A minibinder against a Flavobacteriaceae methyltransferase domain-containing protein

The starting design was a 74-residue minibinder set against a largely hydrophobic helical patch and a neighbouring strand of its target, a methyltransferase domain-containing protein from Flavobacteriaceae. All structures and binding changes were computed by a predictive model, and none was measured.

Target sequence: MDFSVRSRELELMDNPDMGFDTLSDAYADINRCNRLLGGESITINAVWNLVKLDIKKSYTILDMGCGDGTMLRKLSTFLSEKGVSHSMTGIDLRDDVLHIASQKSLDFSNIEFMKVDILKADSSLSCDILINTLTMHHFEEERIDAFLNKFVSLAKVGVVINDLQRSRLAYSLFQVFGFFFIKTDLAKYDGLVSISKGFRKHELIALSKKIPSVMHEIKWKWAFRYVWVMKFNRQTN

Starting binder sequence: MRRRRRVSLRKFLKDFKALFKKFFPGIELRIEESSEMEIDYDEKTDEVILRAKANNEEVRQFYLLLYLKHLRRR

Predicted starting complex, target first:
Amino acid sequence: MDFSVRSRELELMDNPDMGFDTLSDAYADINRCNRLLGGESITINAVWNLVKLDIKKSYTILDMGCGDGTMLRKLSTFLSEKGVSHSMTGIDLRDDVLHIASQKSLDFSNIEFMKVDILKADSSLSCDILINTLTMHHFEEERIDAFLNKFVSLAKVGVVINDLQRSRLAYSLFQVFGFFFIKTDLAKYDGLVSISKGFRKHELIALSKKIPSVMHEIKWKWAFRYVWVMKFNRQTN
Amino acid sequence: MRRRRRVSLRKFLKDFKALFKKFFPGIELRIEESSEMEIDYDEKTDEVILRAKANNEEVRQFYLLLYLKHLRRR
């Protein structure tokens, strides 16, 4: 496996012909893996660091690539426990995934889901904080700049990107983790594909230099993640 | 008690490097002290660079995954 460049391999979950139960089980397995590897805490902590600067403000949060809504539900629970007023929108391209998200989120009146291609979104999707978790590695190399510029145009306080480090070490260790802790062959396969589509630190730094108008913070987090926070000038609307 | 702790940490890091080399024999593991944990790869020197505080808990989790790989024998 050549880890010097990002893989273009498709994930098995990209197949549109999955049934509801199969797709729901796959997401449940993927979400468990993300939780066990600390991936939820990474995004929650990064959002908290933006919000704790003004906890009396009410925050609108947009999750680009929301999947089954697990990250939004976890973040909403966290912010509620901290006494922070918020409302949330999850967007994705797949109706079947959004249906699962809506069904799992019936108890969260402050979360709504929409089918939206973010590259075609207008200012109606403007938000205070945009989060993007385990989603950017799906972007084609040629389109990443367009996605990042859209994120910057929509977010007023900050952007939080949490994604995989591409490394042979991470790949090898995920095979071990998968053997012991992942239930479905689909999630084992797609997890490895996702790592091969991930990012190197110098690649993220190069992308950030194309957006000099915001402050960038790119940090490595265990287990083999990069968290990329963009902080905006608060005088802009 | 302080002396025992230092010998235990040295032994851990020695065992860690040995286990790492067992699975990645062409690659050196370089450990650097840092306030923030990071694992990176230097393609020019063929080194994995582990930056962390002494006694970092995630470093022990990394070791555990290598140890589980040893038990799997792959």

The binder's second helix supplied much of the interface. Its Glu58, Gln61, Phe62 and Leu65 gathered around target Trp222, while Leu68, Lys69 and Arg72 met target Phe180, Val176 and Phe179, respectively. In the binder's second strand, Ile39 made backbone hydrogen bonds to target Gln165 and Trp220. Binder Phe20 and Phe24 covered target Leu169, and binder Glu36, Glu38 and Glu43 formed salt bridges with target Lys219, Lys201 and Arg200.

Step 1. Tyr41Glu was predicted to strengthen binding greatly. The tyrosine, in the second strand, had made no lasting contact with the target. Glutamate hydrogen-bonded to target Ser167 and the backbone of Arg168, made a backbone hydrogen bond to Arg200, and lay against Leu169. Binder Asp46 also gained a salt bridge with target Arg168. A carboxylate probably suited the hydrogen-bond donors where this target loop enters a helix. The variant became the parent sequence, the basis for further substitutions.

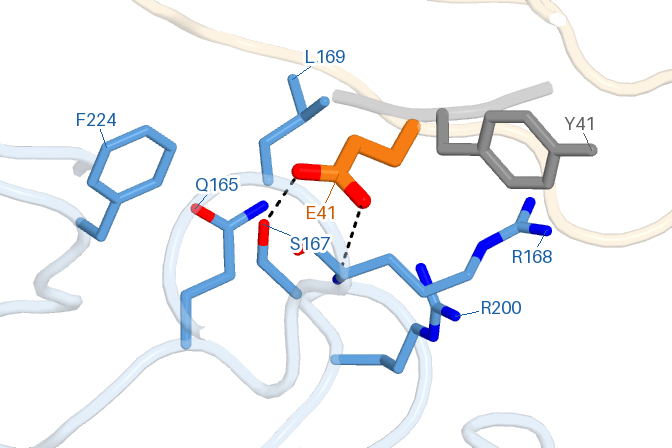
Tyr41Glu beside target Gln165, Ser167, Arg168, Leu169 and Arg200, with the old side chain in gray, the new one in orange and target residues in blue. Only one of the repeated predictions is pictured each time, with dashes for its possible hydrogen bonds; the discussion ignores those that don't recur across predictions.

Step 2. Glu38Leu + Glu41Gln was predicted to bind far worse than the parent sequence and was dropped. Leu38 stayed against target Trp220 but could not keep the salt bridge to Lys201. Gln41 held none of the glutamate's contacts, and the bridge from binder Asp46 to target Arg168 disappeared. Since glutamine is similar in size but neutral, this suggested that charge mattered at position 41, although the two substitutions were not tested separately.

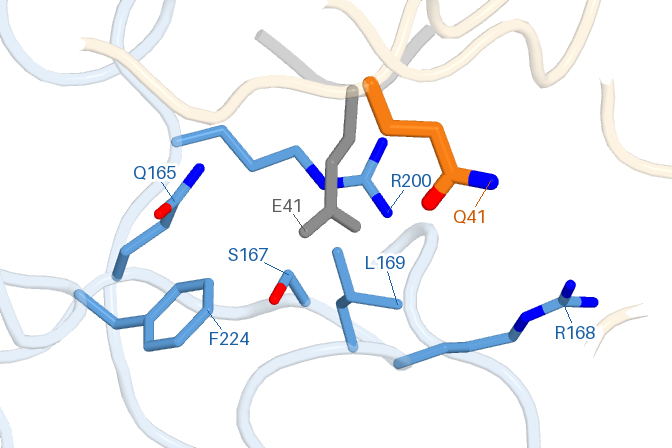
Glu41Gln with target Gln165, Ser167, Arg168, Leu169 and Arg200.

Step 3. With Glu38Val + Val59Phe, predicted affinity rose, and both entered the parent sequence. Val38 gave up the salt bridge to target Lys201 while remaining on Trp220, and binder Glu41 gained a hydrogen bond to target Gln165. Position 59, in the second helix, had no stable target contact before or after. Valine favors strands and may have steadied this one, or phenylalanine may have improved the binder's internal packing, but neither could be credited alone.

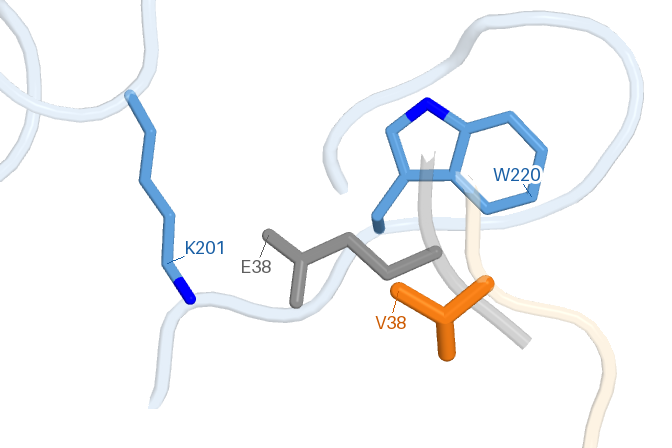
Glu38Val with target Lys201 and Trp220.

Step 4. Arg72Leu was predicted to be advantageous and was carried forward. In the parent sequence, this arginine near the end of the second helix rested on target Phe179 and Phe180, and leucine kept both partners. The likely benefit was a better chemical match, with a nonpolar side chain replacing a charged one against two aromatic rings.

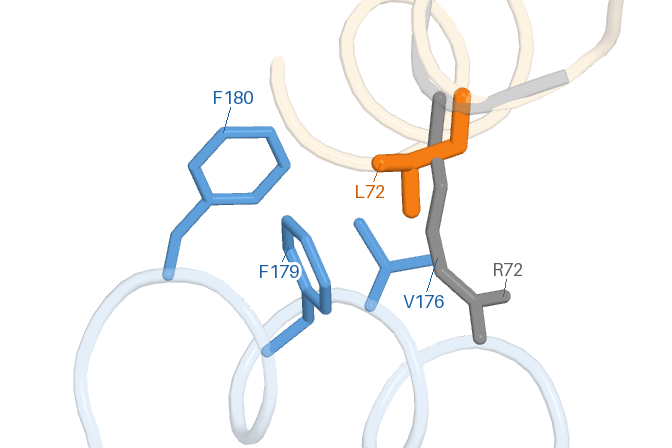
Arg72Leu with target Val176, Phe179 and Phe180.

Step 5. Leu66Ile was predicted to weaken binding, so the parent sequence stood. From the second helix, leucine had packed against target Leu173, which isoleucine only grazed. Isoleucine branches closer to the backbone, and that shape apparently fitted less well. A new salt bridge between binder Glu36 and target Lys221 did not make up the difference.

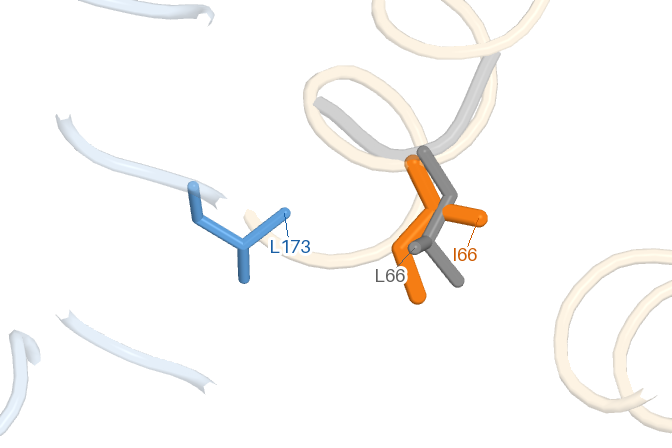
Leu66Ile with target Leu173.

Step 6. Predicted affinity fell sharply with Val48Ile + Glu58Asp, and neither was kept. Position 48, in the third strand, still touched target Leu169, and position 58 still touched target Trp222. Binder Glu41, however, lost its hydrogen bond to target Gln165 and its packing against Leu169. The larger isoleucine may have crowded that site, or the shorter aspartate may have covered the tryptophan less well; the pair left this unresolved.

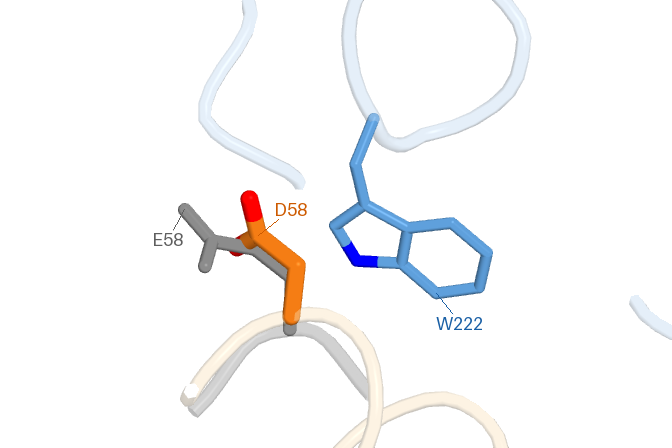
Glu58Asp with target Trp222.

Step 7. Ser8Glu + Leu72Lys was predicted to be damaging and was set aside. Position 8, in the first helix, had no regular target partner in either form. Leu72 had covered target Phe179 and Phe180, whereas lysine merely brushed Phe180, and the hydrogen bond from binder Gln61 to target Trp222 was among the other losses. Together with step 4, this suggested a preference for a hydrophobic residue at 72, though an effect of Glu8 could not be excluded.

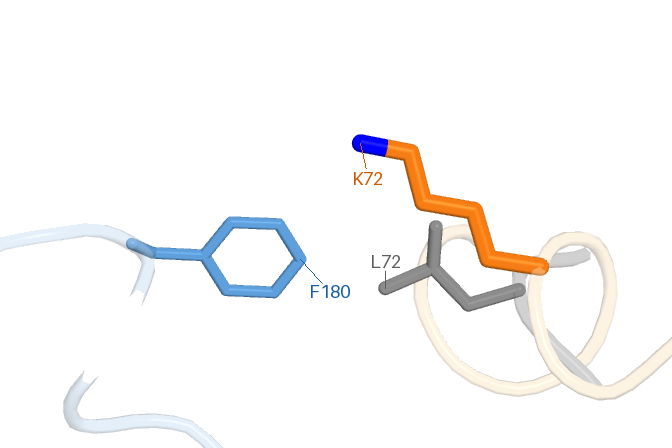
Leu72Lys with target Phe180, the old binder overlaid on the new pose.

Step 8. Leu13Val + Lys69Gly was predicted to be tolerated, with no clear gain, and the parent sequence was retained. Neither residue at position 13, in the first helix, engaged the target. Lys69 had hydrogen-bonded to target Ser172 and leaned on Val176, while glycine made only glancing contact with Val176 and Phe177. New contacts elsewhere, including binder Phe23 against target Leu173, may have offset the loss.

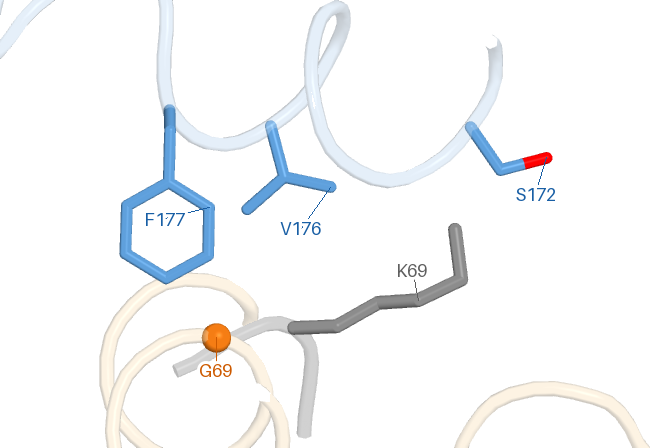
Lys69Gly with target Ser172, Val176 and Phe177.

Step 9. Lys69Gly alone left predicted affinity about the same and was not adopted. The hydrogen bond to target Ser172 again vanished, and binder Phe23 now reached target Val176. The lysine's contacts therefore seemed dispensable, perhaps because a flexible side chain gains little from a hydrogen bond that water can also supply.

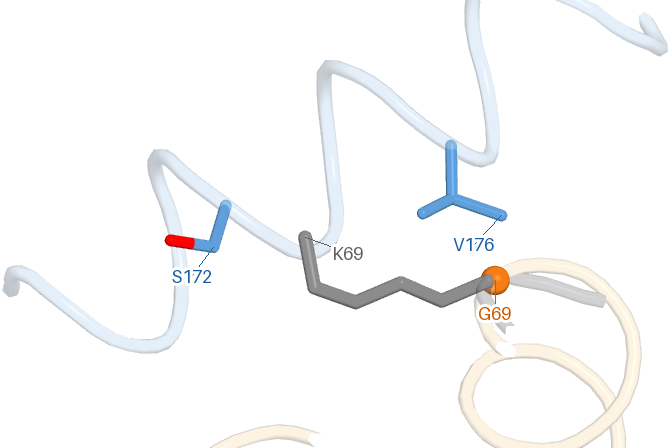
Lys69Gly with target Ser172 and Val176.

Step 10. Phe20Met + Glu41Asp was predicted to bind much worse and was discarded. In the first helix, methionine preserved the contact with target Leu169. Asp41 lost the hydrogen bonds to target Gln165 and Ser167 and the packing against Leu169. It paired instead with target Arg200, which lost its salt bridge to binder Glu43. Aspartate has glutamate's charge but is one methylene shorter, so reach probably mattered too, although Met20 may have contributed.

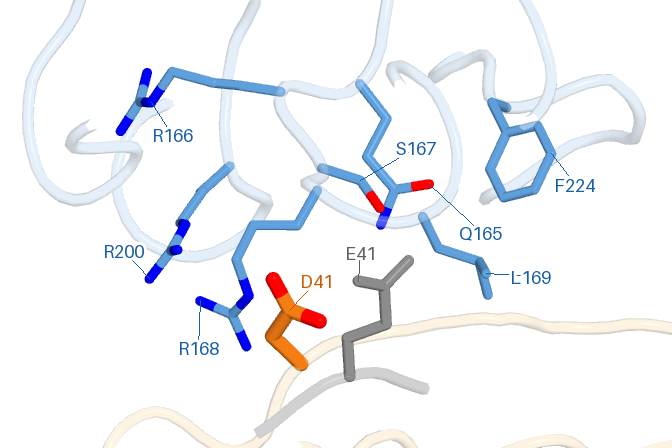
Glu41Asp with target Gln165, Ser167, Leu169 and Arg200.

Step 11. Ile49Thr + Leu50Val made little difference to predicted binding, and the parent sequence stayed. These third-strand positions had no persistent target contacts before or after. Threonine and valine both sit comfortably in strands, which may explain the tolerance.

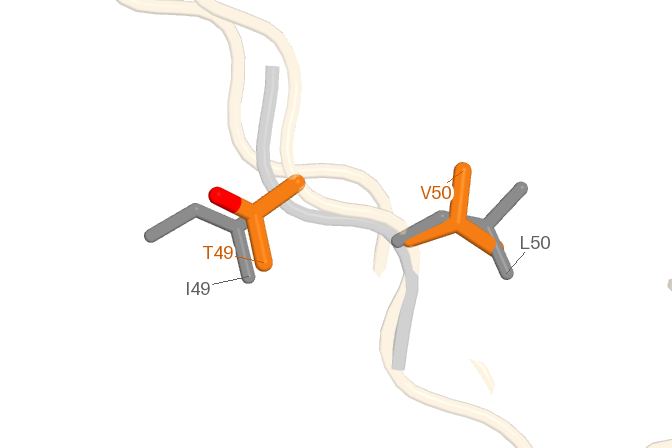
Ile49Thr + Leu50Val, with no target residue near enough to draw.

Step 12. Leu9Gln was predicted to be neutral and was not carried forward. It made a first-helix position polar, but neither side chain engaged the target, and the interface contacts were unchanged.

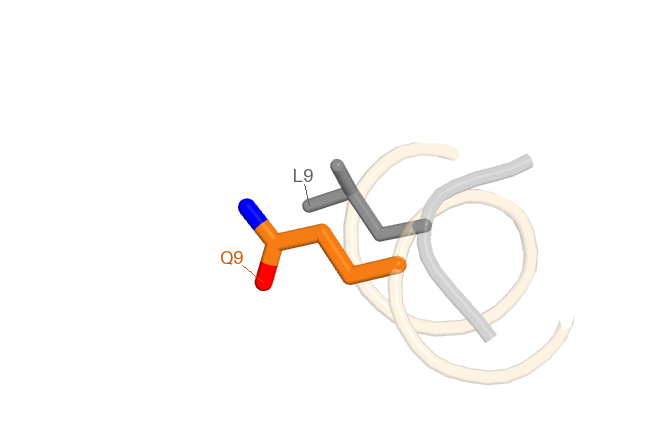
Leu9Gln, with no target residue close enough to show.

Step 13. Val48Ala + Lys69Gly was predicted to be severely damaging and was rejected. The model could not place this variant reliably, so its contacts could not be read. Because Lys69Gly alone had been tolerated, the result pointed to Val48Ala, either by itself or in combination with the glycine. Valine had packed against target Leu169, and alanine was plausibly too small to fill that space.

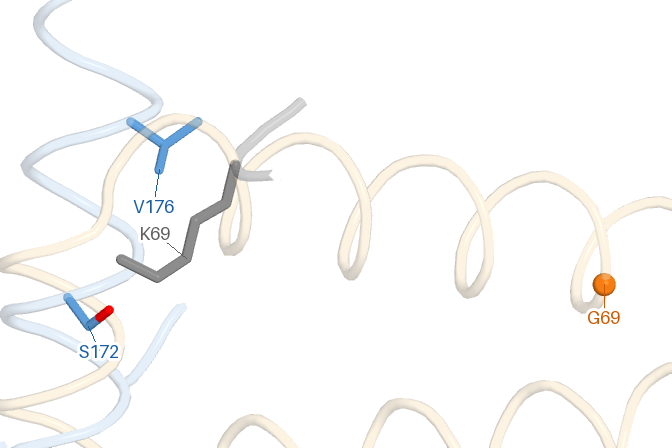
Lys69Gly with target Ser172 and Val176, the variant overlaid on the earlier design's pose.

Step 14. Arg3Gly was predicted to bind about as well as the parent sequence, which was kept. Neither residue in this loop near the binder's amino terminus held a target contact, so the positive charge appeared to add little.

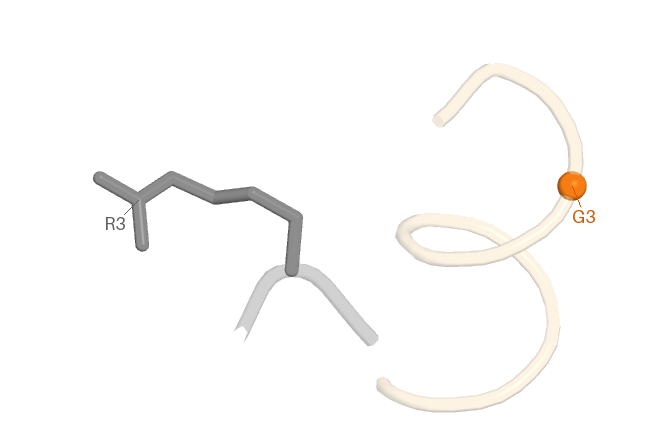
Arg3Gly, with the old binder overlaid on the new pose and no target residue near enough to draw.

Step 15. Leu66Phe was predicted to weaken binding greatly and was not kept. Phenylalanine still met target Leu173, but the binder shifted. Binder Ile39 gained backbone hydrogen bonds to target Gln165 and Trp220, while binder Glu41 lost its hold on target Gln165 and Leu169, and binder Gln61 lost its hydrogen bond to target Trp222. The ring was probably too bulky for the earlier arrangement. As with isoleucine, being hydrophobic did not seem sufficient here.

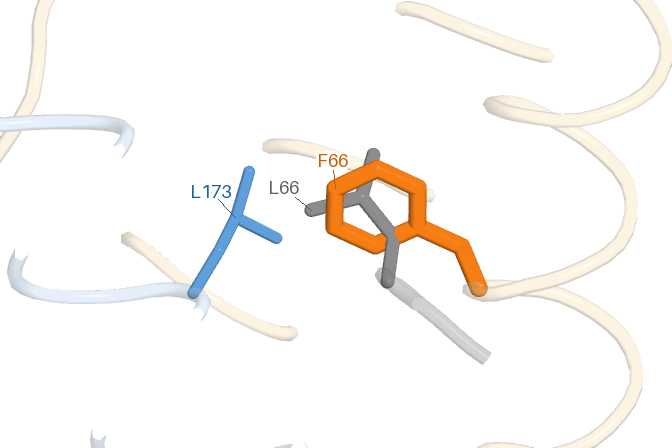
Leu66Phe with target Leu173.

The best design was the parent sequence reached in step 4, carrying Glu38Val + Tyr41Glu + Val59Phe + Arg72Leu. It was predicted to bind far better than the start, and its interface was modelled with confidence.

Final binder sequence: MRRRRRVSLRKFLKDFKALFKKFFPGIELRIEESSEMVIDEDEKTDEVILRAKANNEEFRQFYLLLYLKHLLRR

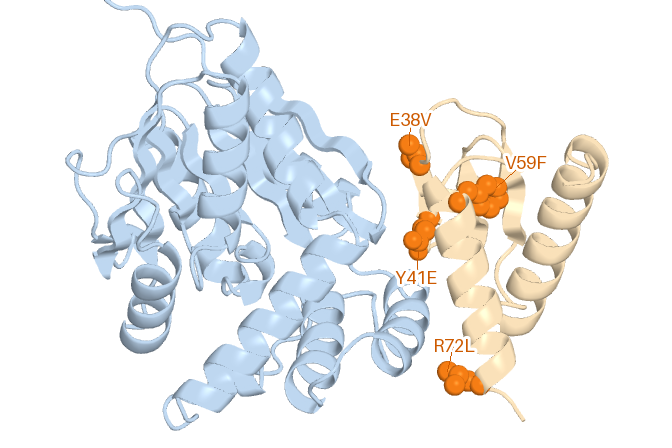
The final complex, with the target in pale blue, the binder in pale orange and side chains that differ from the start as orange spheres.

Against this target, the predictions favored a polar anchor beside closely fitted hydrophobic packing. The anchor was glutamate at binder position 41, apparently with both the charge and the length to engage target Gln165 and Ser167. Leucine was favored at 72, against target Phe179 and Phe180, and at 66, against target Leu173, with valine at 48 against target Leu169. The best design also kept binder Val38 and Ile39 on target Trp220, and binder Glu58, Gln61, Phe62 and Leu65 around target Trp222, though their individual contributions were not isolated.

The predictions argued against isoleucine or phenylalanine at 66. On the less direct evidence of paired substitutions, they also disfavored glutamine or aspartate at 41, a change of size at 48, and lysine at 72. The salt bridge to target Lys201 and the hydrogen bond to target Ser172 appeared expendable, and steps confined to positions outside the interface left predicted binding about the same.